How do you grip a protein surface where oily and charged side chains sit next to each other? Covering the oily ones is usually favorable, but it can also strip water from the charged ones, which then need new partners. That is the problem posed by a stretch of strands and loops on a DRBM domain-containing protein from Jaapia argillacea MUCL 33604.

The target, possibly a single domain of that protein: MPKRPTTNRTALSNLLQGRRETNLLVWEDTVVGPAHNPLWTSVVIFNDKECGRASGPTKNDAREAAAGQALQSMR

The starting binder, a 125-residue nanobody: DVQLVESGGGLVQPGGSLRLSCAASGRSISNNVVGWFRQAPGKEREFVVAISGSGRTYDAVSLEGRFTISRDNAKNTVYLQINSLRPEDTAVYYCASSRGRYVPNITRPSEWAYWGQGTLVTVSS

The predicted pose of the binder on its target:
């Protein structure tokens, strides 16, 4: 079967596994708005520093975008 | 003056689920940051998840969203739902609480004021 593209969340975890630093990586999530129309904001925190932040209509959407920013800042 | 008692640990199969409880006594922890750490044999105590008084949640990225924290302030209790259990999740799980509304570095055990004695989770076939 064809392989799915690696998500930013997976790529972020893999990057830090190679560096043995995955235990320093934390999601911070918040949600506002009504349950039928929420706005999620996710932040990637590495070693106590924000390295990615994004919002989206689901937690996973926000995390994926935040992880994309974090990957760019860690290169 | 806060005592934390974890419960719900046990032996589970890979792929299974488990819910841990952390009951607080002495005073209300509804405004505190409450979290879970775990310690596998031979390893350092590592951060799992936390929830603030305002409902902001924190979870370790390496755990891939398999761990969910929730809070029941009426029961002064915090829960950890663990899904898709793997052998590497085998550890003693500790509940921890801040003294006030904040923990400066949430991943460092030394930044947390109160600790339970832990509950053992074993994942095996």
């Amino acid at each position: 079967m064809p392989k799915r593209p690696t998500t930013n969340r997976t790529a972020l975890s893999n990057l830090l596994q190679g560096r043995r630093e995955t235990n320093l990586l934390v999601w911070e999530d918040t949600v506002v708005g009504p349950a039928h129309n929420p706005l999620w904001t996710s932040v990637v925190i590495f070693n106590d520093k924000e390295c990615g932040r994004a919002s989206g209509p689901t937690k996973n959407d926000a995390r994926e975008a935040a992880a994309g920013q974090a990957l760019q800042s860690m290169r | 003056d806060v005592q934390l008692v974890e419960s719900g640990g046990g032996l589970v199969q890979p792929g299974g689920s488990l819910r841990l409880s952390c009951a607080a006594s002495g005073r209300s922890i509804s405004n505190n940051v409450v979290g879970w750490f775990r310690q596998a044999p031979g390893k350092e105590r590592e951060f799992v998840v936390a929830i603030s008084g305002s409902g902001r949640t924190y979870d370790a990225v390496s755990l891939e969203g398999r761990f969910t924290i929730s809070r029941d302030n009426a029961k002064n209790t915090v829960y950890l739902q663990i899904n898709s259990l793997r052998p590497e999740d085998t550890a003693v799980y500790y509940c921890a609480s801040s003294r006030g509304r904040y923990v400066p570095n949430i991943t460092r055990p030394s930044e947390w004021a109160y600790w339970g004695q832990g509950t053992l989770v074993t994942v095996s076939s």

Every structure and binding outcome here is computed, and none is measured. Residues are numbered sequentially along each chain, with no antibody numbering scheme. Each design makes one edit to the parent sequence, meaning the best binder so far.

We begin with N105R, in the binder's CDR3 loop. The starting nanobody has no reliable pose on the target, so N105 has no contacts to speak of. For N105R, the model expects binding to rise sharply. The arginine rests against target D48, and a positive charge beside that acidic loop residue plausibly helps the binder settle. The edit joins the parent sequence.

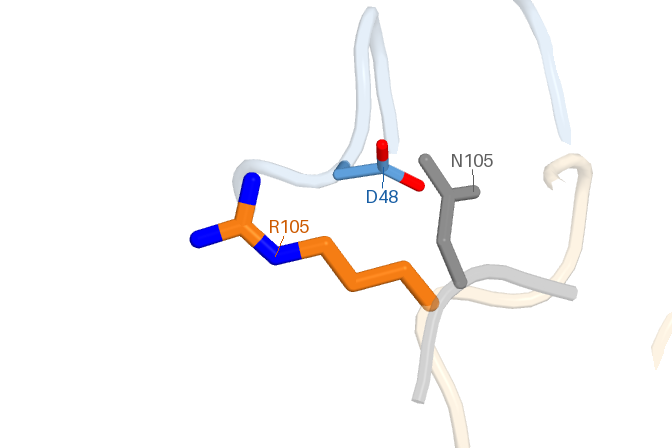
N105R beside target D48, with the old side chain in gray, the new one in orange and the target in blue. Only one of the repeated predictions is pictured each time, with dashes for its possible hydrogen bonds; the description keeps to bonds found in a majority of the models.

T107R changes a CDR3 threonine that only grazes target V26 and D48. The predicted verdict is an improved binder. R107 lies against target L24 and V26, hydrogen-bonds to N47 and forms a salt bridge with D48, although binder D59 stops packing against target W27. Arginine seems to suit this mixed patch, with a hydrocarbon stem for the oily residues and a charged tip for the polar ones. This edit is carried forward too.

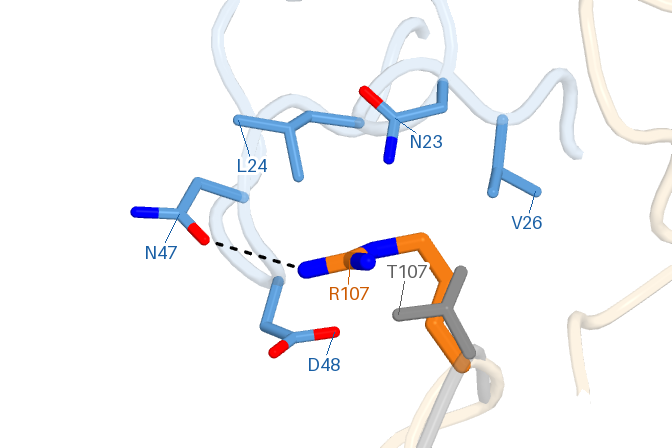
T107R with target N23, L24, V26, N47 and D48.

Over in CDR2, Y58K replaces a tyrosine that covers target V26, E28 and I45 and hydrogen-bonds to E28. With this edit, the binder is predicted to bind far less strongly, and no dependable pose remains. Lysine could in principle pair with the glutamate, but its thin chain is probably a poor substitute for a broad ring.

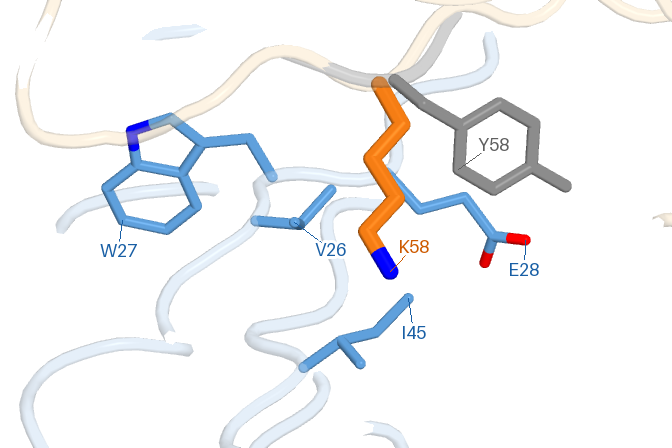
Y58K laid onto the parent's pose, with target V26, W27, E28 and I45.

R56Y, also in CDR2, swaps out an arginine that leans on target E28 and T30. Where this edit is made, predicted affinity drops steeply. The model can no longer place the binder with confidence. Lost charge or the bulk of a rigid ring could be responsible, and this design alone cannot separate the two.

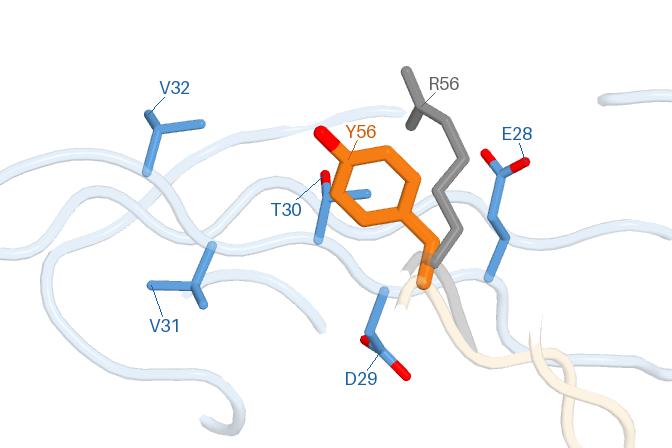
R56Y laid onto the parent's pose, with target E28, D29, T30, V31 and V32.

I106V trims one carbon from a CDR3 isoleucine that just brushes target D48. Once it is made, the modelled interaction is strengthened. V106 now packs against target V26, so the smaller side chain may let the loop sit more snugly on an oily partner. The parent sequence now carries N105R, I106V and T107R.

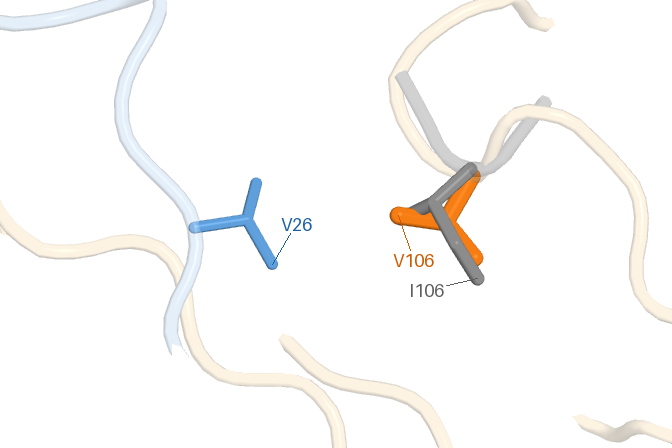
I106V with target V26.

R105K exchanges the arginine resting on target D48 for the other strongly basic residue. The model expects binding to hold about level. Lysine makes the same contact, which suggests that arginine's particular tip is dispensable here. With no clear gain, the parent keeps R105.

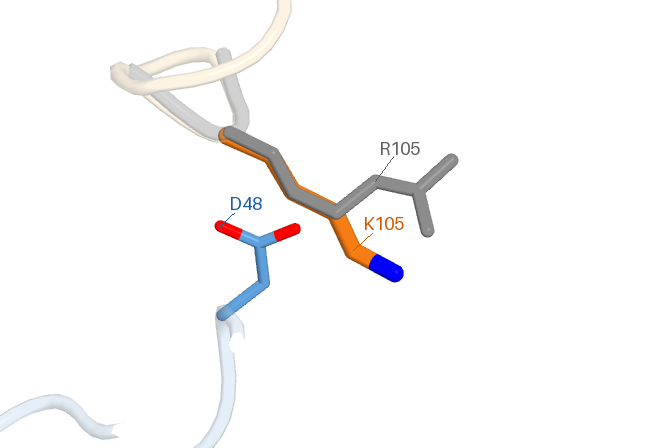
R105K with target D48.

Y58P returns to the tyrosine spanning target V26, E28 and I45. The computed verdict is a badly impaired binder, with no trustworthy pose. Proline has neither the ring's reach nor its hydroxyl, and it may also distort a backbone whose neighboring residues hydrogen-bond to the target's strand.

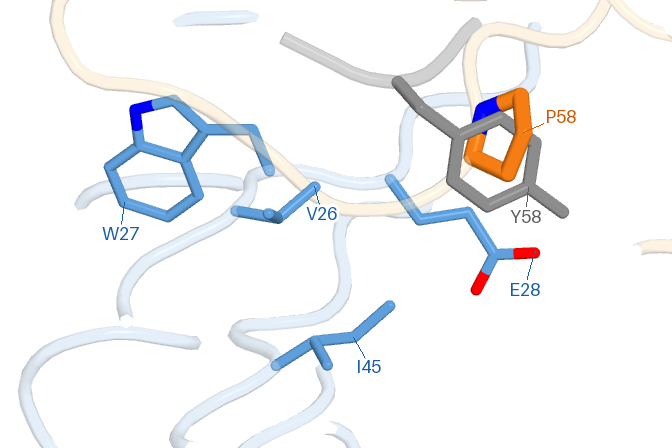
Y58P laid onto the parent's pose, with target V26, W27, E28 and I45.

V106W puts the largest side chain where valine meets target V26. Edited this way, the nanobody is expected to bind much more weakly. The model finds no convincing placement for it. A position that prefers valine to isoleucine probably has little room for tryptophan's double ring.

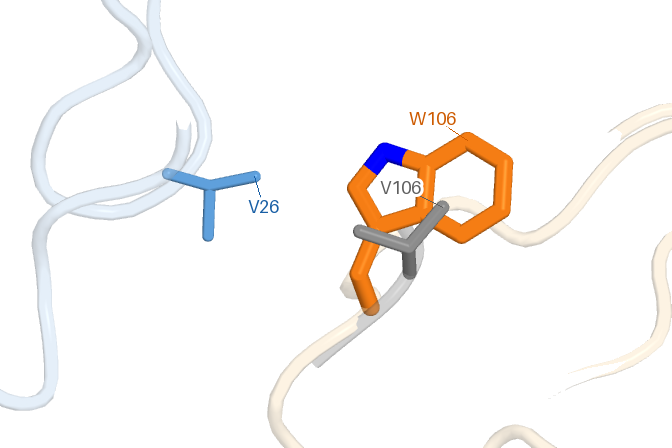
V106W with target V26.

V106Y offers a smaller, more polar aromatic in place of that same valine against target V26. Here predicted affinity falls a long way, and Y106 keeps no stable contact with the target. Taken together, the variants at this position point to a tight space suited to a compact hydrophobic residue.

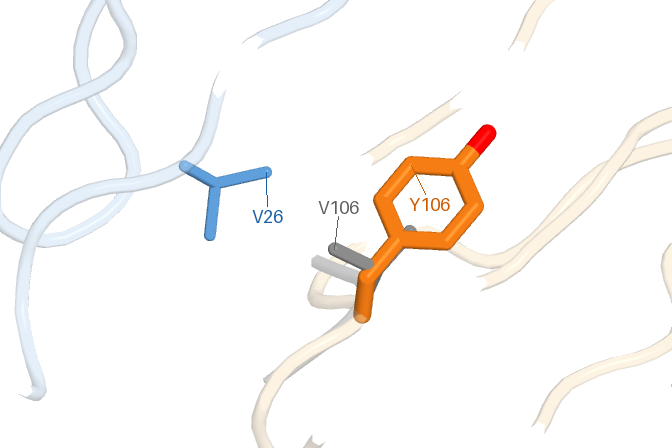
V106Y with target V26.

Y58K comes up again, now in a parent containing V106, where the tyrosine still covers target V26, E28 and I45 and hydrogen-bonds to E28. Once the lysine is in, the predicted interaction is severely undermined. The pose is again uncertain, so the improved CDR3 apparently cannot make up for the missing ring.

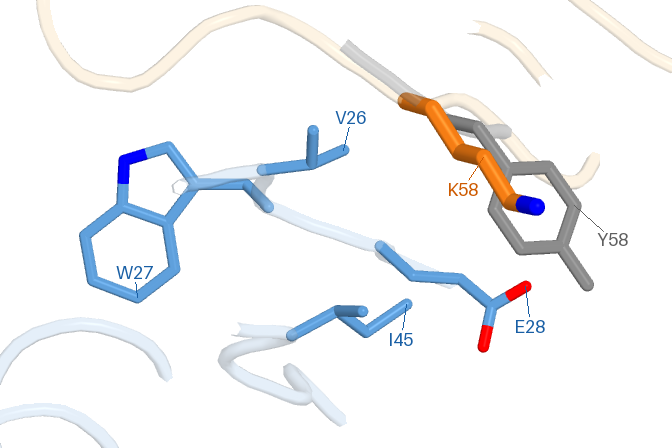
Y58K with target V26, W27, E28 and I45.

D59F edits a CDR2 aspartate in a mixed electrostatic setting. It forms a salt bridge with target R63 but sits near the like charge of target D29, while its backbone hydrogen-bonds to that of target W27. For D59F, the model expects binding to fall. The backbone bond survives, and both charge interactions go. The salt bridge seems to be worth more than relief from the repulsion.

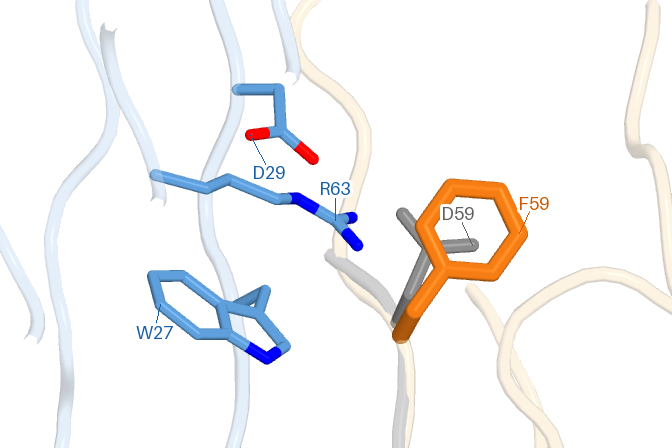
D59F with target W27, D29 and R63.

Y58M puts a flexible, hydrophobic side chain in place of the ring over target V26, E28 and I45. The model's verdict is an impaired binder, though less so than with lysine or proline. M58 still touches E28 but loses the hydrogen bond and the contacts with V26 and I45. Oiliness alone appears to fall short of what tyrosine's shape and hydroxyl provide.

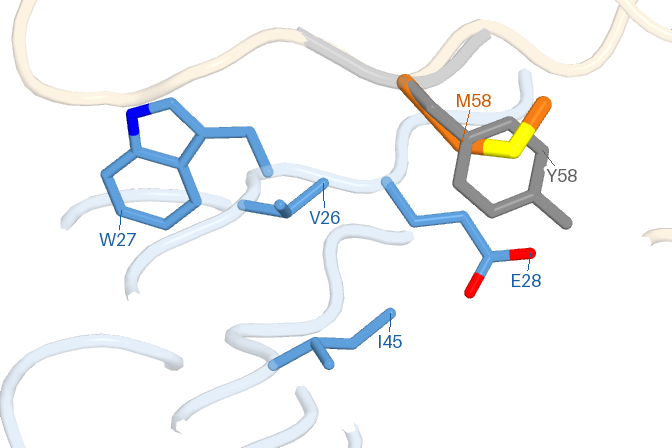
Y58M with target V26, W27, E28 and I45.

R107T restores the original threonine, replacing the arginine that engages target L24, V26, N47 and D48. With this reversal, the binder is predicted to bind less strongly. T107 merely skims target N23, V26 and D48. Elsewhere, binder D59 regains its packing on target W27, and binder R56 loses a salt bridge to target E28. The result supports the earlier inference that this position benefits from length and a positive tip.

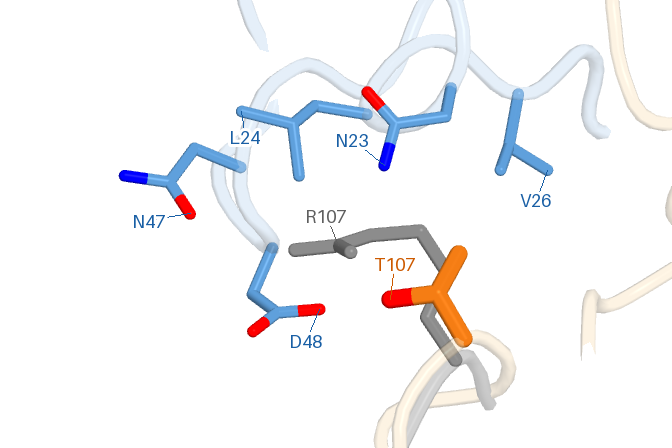
R107T with target N23, L24, V26, N47 and D48.

R56N shortens and neutralizes an arginine that, in the current parent, packs against target E28 and forms a salt bridge with it. Where this edit is made, computed affinity is roughly preserved. N56 touches target T30 instead. The salt bridge therefore seems to add little, perhaps because water competes well for it. The parent stays as it is.

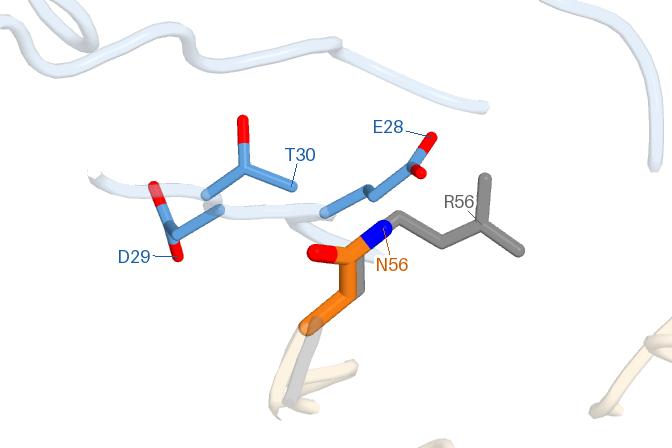
R56N with target E28, D29 and T30.

S110E adds a negative charge at a CDR3 serine that has no lasting contact with the target. Once it is made, the modelled interaction is about the same as the parent's. The glutamate finds no partner either, and is probably too distant to matter. The edit is not kept.

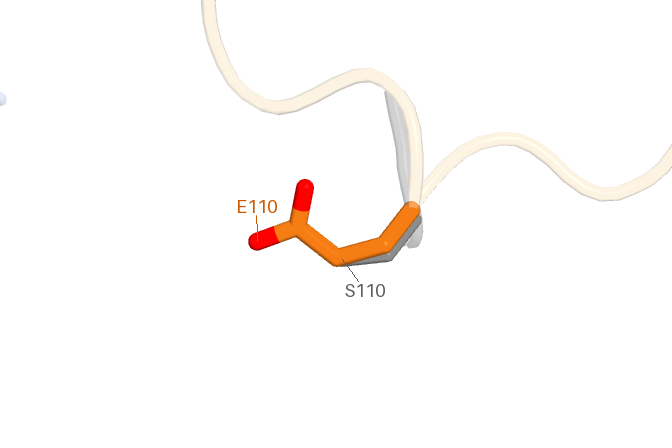
S110E, with no target residue close enough to be drawn.

R56L puts a purely hydrophobic side chain in place of the arginine paired with target E28. The model expects binding to stay about where it is. Leucine packs against target E28 and T30, and the parent retains R56. Since both leucine and asparagine are tolerated, the earlier tyrosine result looks more like a problem of shape than of charge, although it was obtained in a different parent.

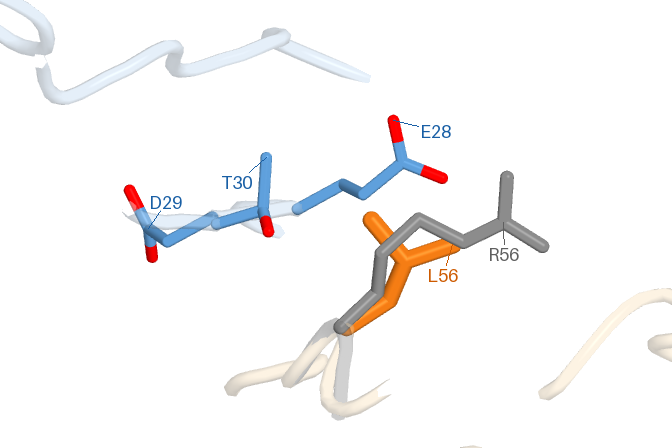
R56L with target E28, D29 and T30.

R107D reverses the charge of the residue that lies on target L24 and V26, hydrogen-bonds to N47 and pairs with D48. The predicted verdict is a severely impaired binder, without a reliable pose. Aspartate is short, like threonine, and would also face target D48 with a like charge, which may explain why it fares worse still.

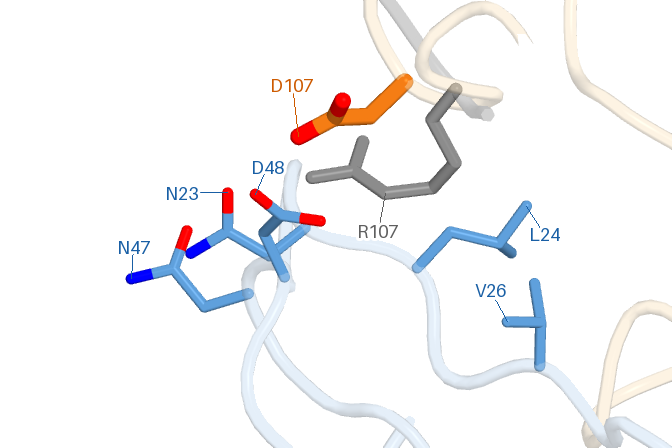
R107D with target N23, L24, V26, N47 and D48.

R105Q replaces the arginine against target D48 with a fairly long but neutral residue. With this edit, the nanobody is expected to bind less strongly. Glutamine still rests on D48, so the contact alone does not explain the loss. Arginine and lysine both outperform it, which suggests that positive charge helps here even without a defined salt bridge.

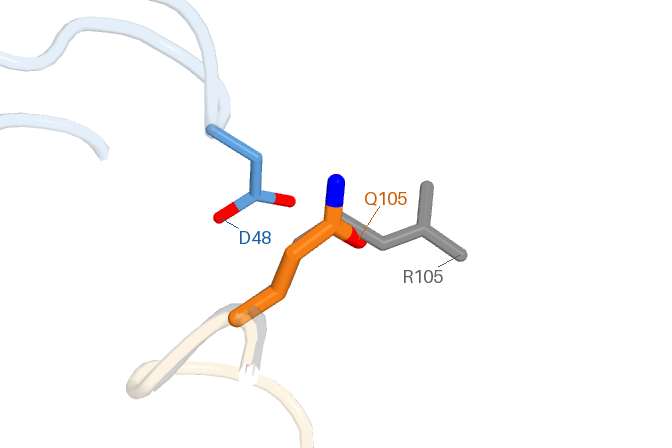
R105Q with target D48.

D59N keeps the shape but removes the charge of the aspartate that pairs with target R63, sits near D29 and shares a backbone hydrogen bond with W27. Where it is made, predicted affinity slips drastically. Only the backbone bond remains, as with phenylalanine, again pointing to the value of the salt bridge. The contacts do not explain why this subtler edit costs more.

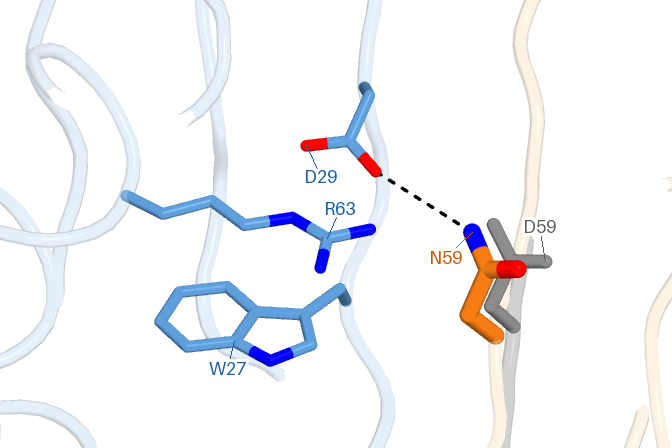
D59N with target W27, D29 and R63.

The best design overall carries N105R, I106V and T107R. It is predicted to bind far better than the starting nanobody, and its modelled interface is confident.

Its sequence: DVQLVESGGGLVQPGGSLRLSCAASGRSISNNVVGWFRQAPGKEREFVVAISGSGRTYDAVSLEGRFTISRDNAKNTVYLQINSLRPEDTAVYYCASSRGRYVPRVRRPSEWAYWGQGTLVTVSS

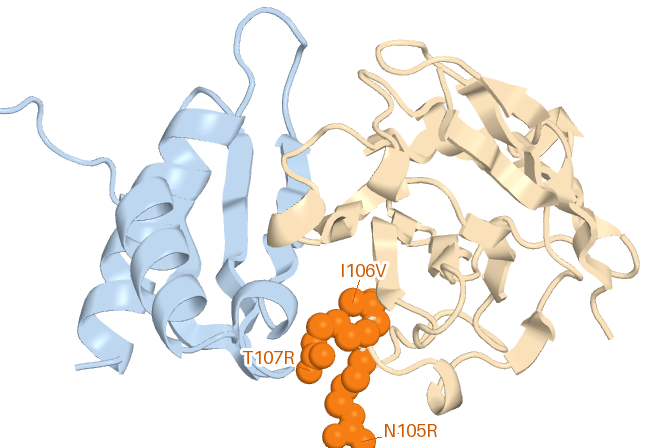
The final complex, with the target in pale blue, the binder in pale orange and the side chains that differ from the start as orange spheres.

So what does this target want? The predictions favor a binder that runs along its exposed strand, with binder T57, D59 and V61 making backbone hydrogen bonds to target D29, W27 and L25, respectively. Target V26 is the hydrophobic hub, surrounded by binder Y58, V106 and R107 and the framework residues F47 and V61. T57 and those framework residues are never edited, so their importance is inferred from the structure alone.

In CDR2, the predictions favor tyrosine at 58, to span target V26, E28 and I45, and aspartate at 59, to meet target R63. In CDR3, they favor arginine or lysine at 105, a compact valine at 106 and arginine at 107. Together with the unedited R108, which also forms a salt bridge, these place a cluster of positive charge around target D48. There is some freedom at binder position 56, which accepts asparagine or leucine, and at 110, which accepts glutamate.

The edits to avoid, by these predictions, are aromatic rings at 106, tyrosine at 56, loss of the ring at 58, a neutral residue at 59 or 105, and a short or acidic one at 107.